# Mutating a nanobody against PdxT

The target is the bacterial pyridoxal 5'-phosphate synthase subunit PdxT: MRKFSDRTVGILALQGDYERHQRQLEAVGAKCRLVRLPQDLKDIDSIIIPGGESTTMDILLDRFKLREPLTKFAQSAPVFGTCAGMVMLAHGIKDNLSKVTPLGLLDIDVIRNGYGRQVHSFEDTVTADLGDGEITVDATFIRAPKITRLGSEVTVLASYLGDPVLVRQDNLLSSSFHAELSDDTRLLEYFLGKVAAYKSGSTCSTNA

The starting binder is a nanobody (VHH): EVQLVESGGGLVQAGGSLRLSCVASGIPVSENAKAWYRQPPGNERDWVATIAGDVTVYADSVKGRFTVSRDNAKNTLYLQMNSLEPEDTATYYCWDDWNDIWGQGTLVTVSS

Modelled complex:
């Protein structure tokens, strides 16, 4: 399948397991580039920030001088943050004892241990409203963050037991769960097709 | 009951080496990010090094001299400190990120 063969999608490869994201990109025909240094941003048109250890990603962003270039890139280019990627996109982190500095781009606040420290992982289904109807996806929550505050420009695309778990703000998409652990590419296709088609300066985004 | 207990601190001459241990209980040492911090006398705690999965990261002040490792069979995190300088004098702490648990600390004194 060559649906997205004209896309080169970065994956922030500082820490964490990003192989499943590579498999999904391959399945939809998109090119994949691992991003570790600022120059890696020049050849991509969108980026995925995978799950992992947000405290280590935070340190490595500064170590490799990626924080400012990535923040600038993410102001207009499509970004999909999953799990720890949501934490990194957030405006603020409640009870931030680890001193993680998020990028501050997505107008949400999060708590890192949202489903409890004793609950390491669980699986369930999540129903998402992507604008063209609802889809139900398999969602794996692995030490997932919980959103504690939503800004007015943030659209909730899916909730789980009353908690927002998939949100969008303009060019930014973020989930608290992992969708890449299954063969279902529909959420990735939404990102590459609909979120990546977002253009700064459209009538829908003039207040940004 | 997650606990971290540091040991191996002591007095060492400048240029010497020392290995600190952090024994974890109630959690595998390989689980979550672990870090070493140090608190010089009269100062705040400073980050020294982090290990998360297969990734290790060091503060610039210790890079090339200090090495973090772990022994999963002993459930122990290590900090190997080489080429010690008087500025390395501090109480060293082990930290578990997920549980936000600190050890009691172990004092390292580097004499000139």
């Amino acid at each position: 399948m060559r649906k997205f063969s004209d896309r080169t999608v970065g994956i922030l490869a500082l820490q964490g397991d990003y192989e499943r994201h590579q498999r999904q990109l391959e399945a939809v025909g998109a090119k994949c580039r691992l991003v570790r240094l600022p120059q890696d941003l020049k050849d991509i048109d969108s980026i995925i920030i995978p799950g992992g250890e947000s405290t280590t990603m935070d340190i490595l962003l500064d170590r490799f001088k990626l924080r400012e270039p990535l923040t600038k890139f993410a102001q207009s280019a499509p970004v999909f943050g999953t799990c720890a990627g949501m934490v990194m996109l957030a405006h603020g982190i409640k009870d931030n004892l680890s001193k993680v500095t998020p990028l501050g781009l997505l107008d949400i606040d999060v708590i890192r241990n949202g489903y409890g420290r004793q609950v390491h992982s669980f699986e369930d289904t999540v129903t998402a409203d992507l604008g063209d109807g609802e889809i139900t996806v398999d969602a794996t929550f692995i030490r997932a963050p919980k959103i504690t505050r939503l800004g007015s420009e943030v659209t909730v695309l899916a909730s789980y037991l009353g908690d927002p778990v998939l949100v969008r703000q303009d060019n930014l998409l973020s989930s608290s769960f992992h969708a890449e652990l299954s063969d279902d590419t529909r959420l990735l296709e939404y990102f590459l097709g609909k979120v990546a088609a977002y253009k700064s300066g459209s009538t829908c985004s003039t207040n940004a | 009951e997650v606990q971290l207990v540091e040991s191996g601190g002591g007095l060492v001459q400048a240029g010497g080496s020392l290995r600190l241990s952090c024994v974890a209980s109630g959690i595998p040492v390989s689980e979550n990010a672990k870090a070493w911090y140090r608190q010089p006398p009269g100062n705040e705690r400073d980050w020294v090094a982090t290990i998360a999965g297969d990734v290790t990261v060091y503060a610039d002040s210790v890079k090339g001299r200090f090495t973090v490792s772990r022994d999963n069979a002993k459930n122990t995190l290590y900090l190997q400190m080489n080429s010690l300088e008087p500025e390395d004098t501090a109480t060293y702490y082990c930290w578990d990120d997920w549980n936000d648990i600190w050890g009691q600390g172990t004092l390292v004194t580097v004499s000139s």

The site on the target combines a helical stretch (T55, T56, I59, L60, R63) with loop residues G52, E53, L97, S98, K99, R112, R117 and R143. Both chains are numbered sequentially, so nanobody positions follow no antibody numbering scheme.

All structures, and the direction of every change in binding, are computed predictions that no measurement has confirmed. Each mutant alters the binder and is compared with the template, meaning the best design so far.

## CDR1 beside target E53

The first mutation is N32→H. In the starting design, N32 hydrogen-bonds to target R143. The mutant outperforms the template in silico by a wide margin and takes its place.

H32 hydrogen-bonds to target E53 and lies against it, and the whole pose shifts. Binder A33 trades its packing on target E53 for a backbone hydrogen bond and settles on target T55, while binder Y37 bonds to the backbone of target L97. Binder W47 leaves target I59, and binder V57 leaves target L60. An imidazole offers a carboxylate-bearing side chain both a donor and a flat face, which probably helps, though the new pose may contribute too.

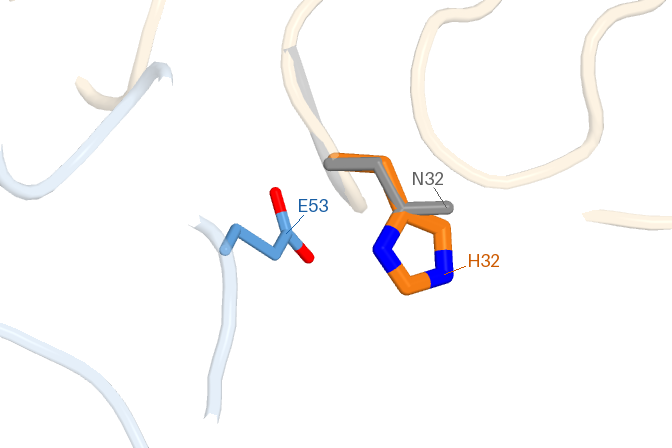
N32→H near target E53, with the old binder laid onto the new pose, the old side chain gray, the new one orange and target residues blue. Only one of the repeated predictions is pictured each time, with dashes for its possible hydrogen bonds; the text counts only contacts that most of the models share.

A33→N changes the alanine that rests on target T55 and bonds through its backbone to target E53. This mutant underperforms badly in silico. No reliable pose emerges, so there are no contacts to read, but a larger polar group may not fit so close to the target.

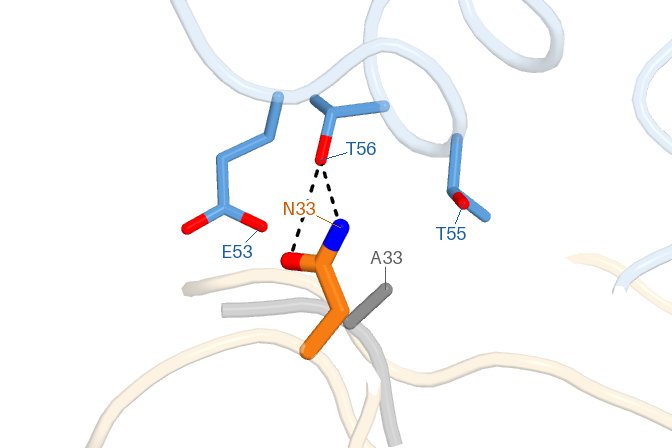
A33→N with target E53, T55 and T56.

A33→P replaces the same alanine beside target E53 and T55. It outperforms the template in silico and is carried forward. P33 packs against both residues, although proline has no backbone NH to donate. Its compact ring plausibly fills the space and stiffens CDR1, making up for the missing hydrogen bond.

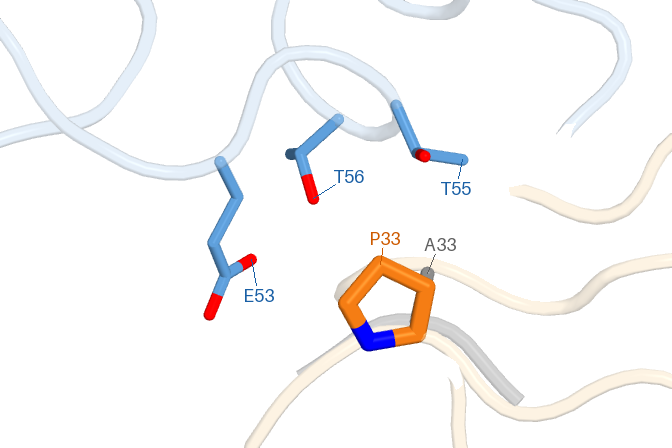
A33→P with target E53, T55 and T56.

## CDR3 and the target's arginines

D97→E lengthens an aspartate that hydrogen-bonds to target T55 and forms a salt bridge with target R112. In silico, the mutant underperforms. E97 keeps both interactions, adds a hydrogen bond to target S98 and packs on target T55, so the contacts do not explain the loss. The longer, more flexible side chain may be costlier to hold in place.

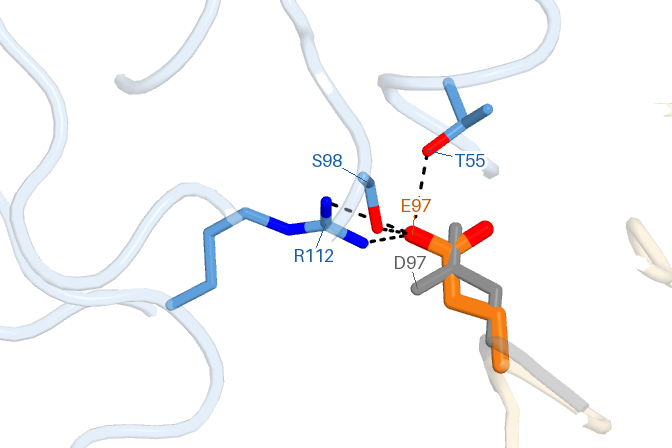
D97→E with target T55, S98 and R112.

D100→E makes the same swap at a residue that lies against target R117 and pairs with its charge. The result is a tie in silico, and the template stays.

E100 preserves both the packing and the salt bridge. Binder D97 picks up contacts with target T55, S98 and R112, while binder W95 loses its packing on target S98. The long, mobile target R117 can presumably meet an acid of either length.

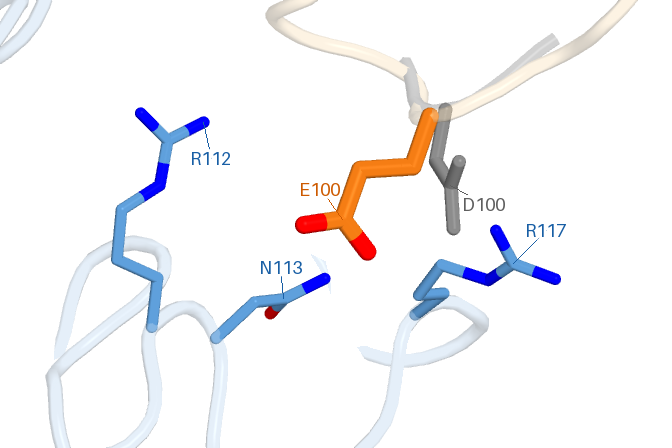
D100→E with target R112, N113 and R117.

## Around target E53 and R143

P33→E replaces the proline nestled against target E53 and T55. The mutant underperforms severely in silico, and the complex cannot be modelled with confidence. A negative charge beside target E53 is a likely liability. Since neutral asparagine also fares poorly here, size or polarity probably matters as well.

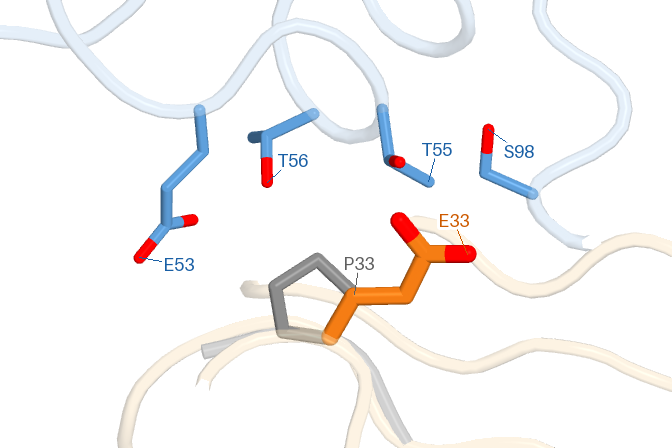
P33→E laid onto the template's pose, with target E53, T55, T56 and S98.

H32→S removes the ring that touches and hydrogen-bonds to target E53. It underperforms in silico by a large margin.

S32 makes no lasting contact with the target. Binder W98 also loses its packing on target E53 and its backbone hydrogen bond to target R143, and binder D97 ends up near the like charge of target E53. Serine seems too short, and the histidine may help organize the neighboring CDR3 contacts.

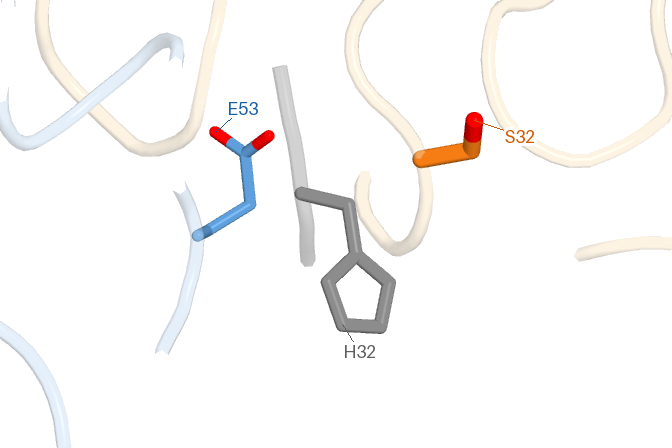
H32→S with target E53.

N99→S shortens a CDR3 residue that hydrogen-bonds to target R143. Here the mutant heavily underperforms the template in silico. S99 still bonds to that arginine, but through its backbone. The reach of the asparagine amide may matter, although so modest a change in contacts hardly accounts for the size of the drop.

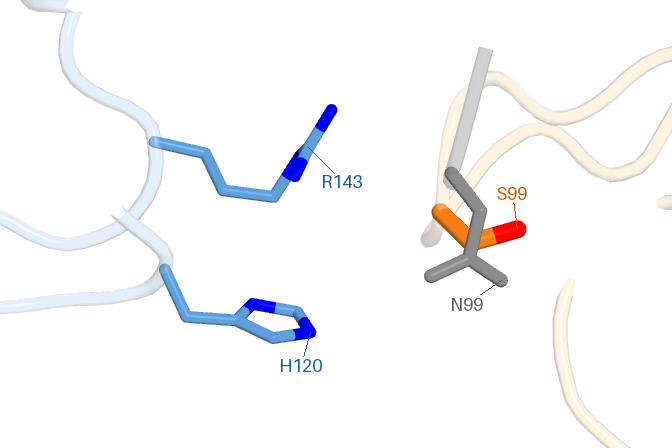
N99→S with target H120 and R143.

## CDR2 on the target helix

V57→Y enlarges a valine that sits against target I59. In silico this mutant greatly underperforms. It yields no dependable pose, which suggests that an aromatic ring is too bulky for this spot on the helix.

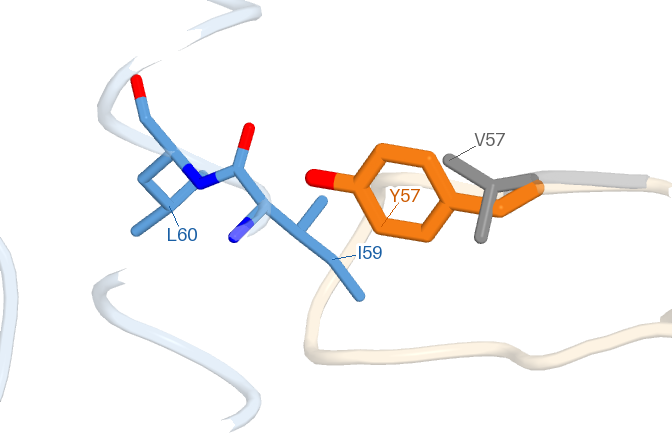
V57→Y laid onto the template's pose, with target I59 and L60.

V57→A trims the same valine on target I59. It underperforms sharply in silico.

A57 only grazes target I59 and R63, and the binder moves. Binder P33 slides from target T55 to T56, binder Y37 switches from target L97 to S98, and binder W47 loses target K99. Taken with the tyrosine result, this points to a need for a medium-sized hydrophobic group that holds the binder in register.

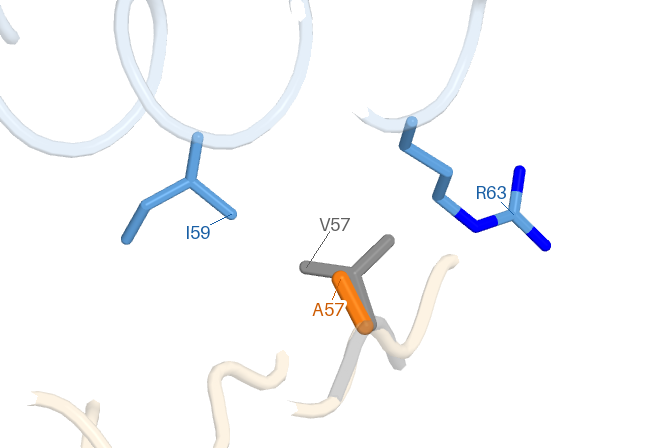
V57→A with target I59 and R63, the old binder laid onto the new pose.

G53→L adds a side chain where the glycine has no consistent contact with the target. The mutant outperforms in silico and becomes the template. L53 packs on target T56, and the likely benefit is that it covers helix surface that glycine cannot reach.

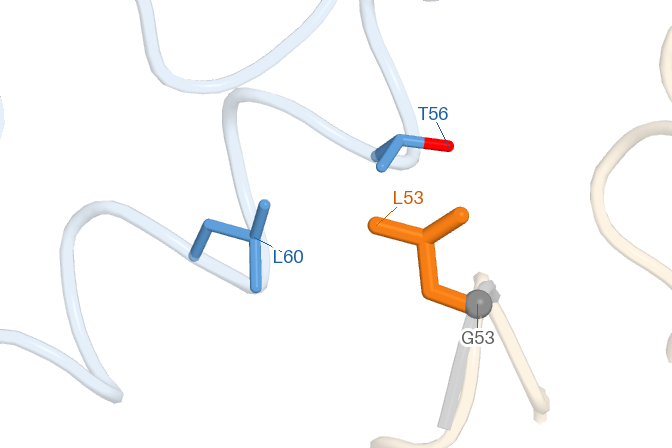
G53→L with target T56 and L60.

## Across the three binding loops

W95→Q replaces a CDR3 tryptophan that lies on target L97 and S98. The mutant underperforms dramatically in silico. Q95 has no persistent partner on the target, and a hydrogen bond gained between binder N99 and target R143 does not compensate. A slim polar chain apparently cannot stand in for the broad indole surface.

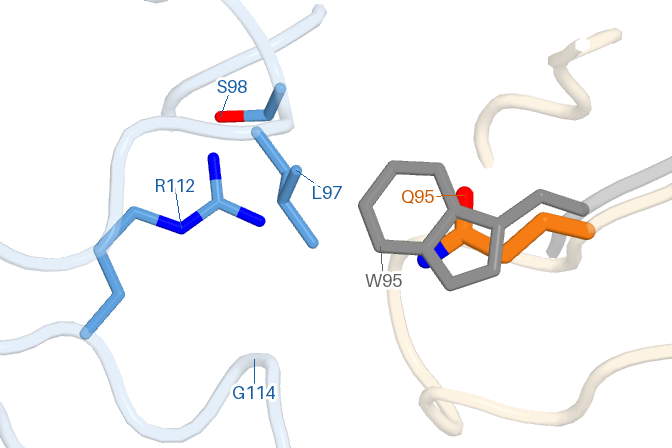
W95→Q with target L97, S98, R112 and G114.

V55→R alters a CDR2 valine packed against target I59 and R63. This one underperforms the template in silico. R55 still touches both residues, but it brings a positive charge close to target R63, and repulsion is the probable cost.

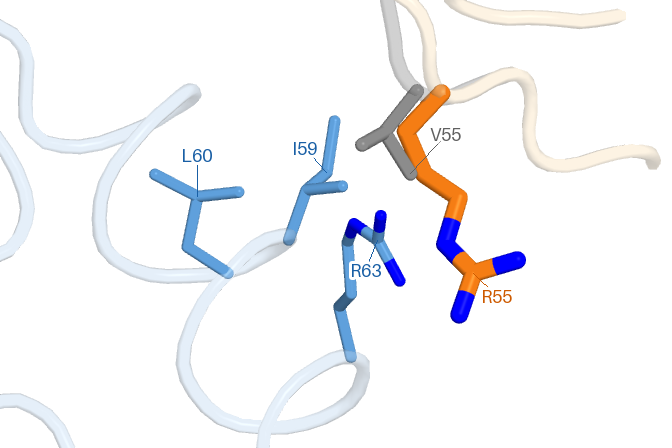
V55→R with target I59, L60 and R63.

D97→Q changes the aspartate that now hydrogen-bonds to target T55 and S98 and pairs with target R112. In silico it underperforms by a long way, leaving no trustworthy pose. Glutamate, which is about as long as glutamine, cost less on an earlier template. The negative charge therefore looks like the main requirement, with the shorter side chain preferred.

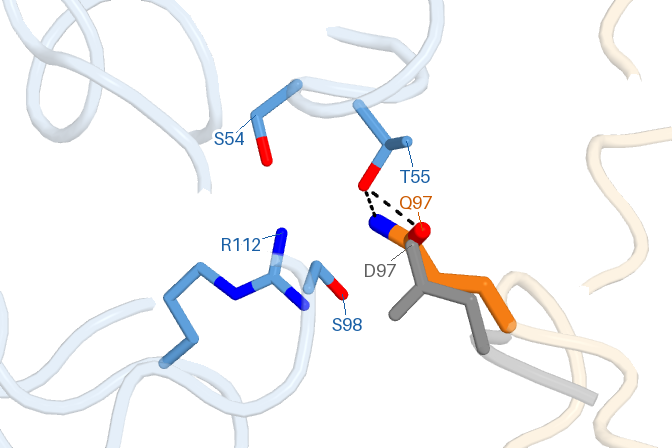
D97→Q with target S54, T55, S98 and R112.

V55→I adds a carbon to the valine resting on target I59 and R63. The mutant roughly matches the template in silico, so valine is kept. I55 touches the same residues, suggesting that the position tolerates a little more bulk when it is uncharged but gains nothing from it.

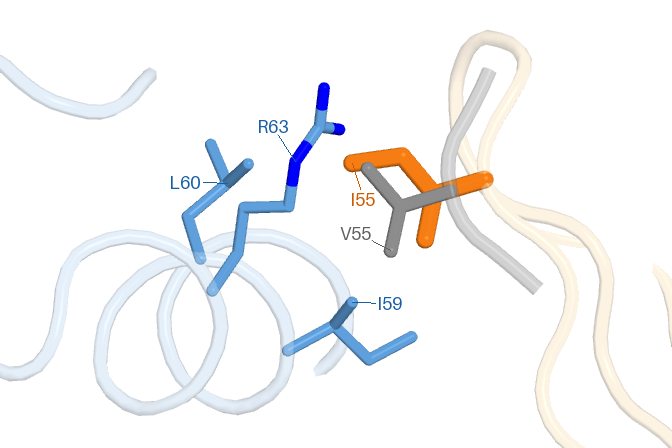
V55→I with target I59, L60 and R63.

H32→Q puts an amide in place of the ring that bonds to and packs on target E53. It underperforms steeply in silico. Q32 hardly reaches that glutamate. Asparagine, serine and glutamine can all donate hydrogen bonds, yet each falls far short of histidine, so the ring's shape and packing probably count as well.

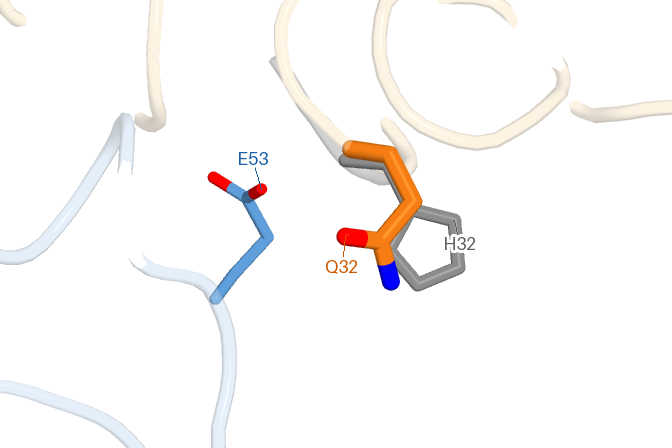
H32→Q with target E53.

## What PdxT wants from a binder

The best design carries N32→H + A33→P + G53→L. It far outperforms the starting nanobody in silico, and its interface is predicted with confidence.

Its sequence is: EVQLVESGGGLVQAGGSLRLSCVASGIPVSEHPKAWYRQPPGNERDWVATIALDVTVYADSVKGRFTVSRDNAKNTLYLQMNSLEPEDTATYYCWDDWNDIWGQGTLVTVSS

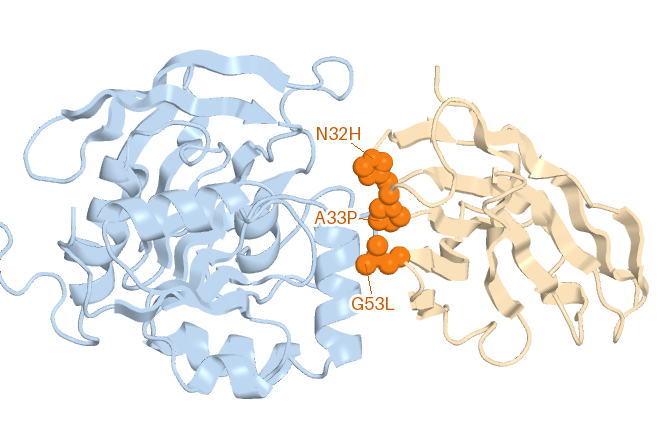
The whole final complex, with the target pale blue, the binder pale orange and the side chains that differ from the start as orange spheres.

Around target E53 and T55, the predictions favor histidine at binder position 32 and a compact nonpolar residue at 33, with proline ahead of alanine.

Along the target helix, they favor aliphatic side chains: leucine at binder 53 on target T56, valine or isoleucine at binder 55 on target I59 and R63, and valine at binder 57 on target I59.

In CDR3, they favor tryptophan at 95 over target L97 and S98, and aspartate at 97 facing target R112. Asparagine is preferred to serine at binder 99, although its bond to target R143 is not a steady feature of the final model. Either acid serves at binder 100. Binder Y37, W47, T50, A52 and W98 also touch the target, but no mutant tests them.

The predictions disfavor like charges beside target E53 or R63, larger polar groups at binder 33, and either a ring or a mere methyl at binder 57. They also weigh against trading the rings at binder 32 and 95 for small or flexible polar chains, and against lengthening or neutralizing binder D97.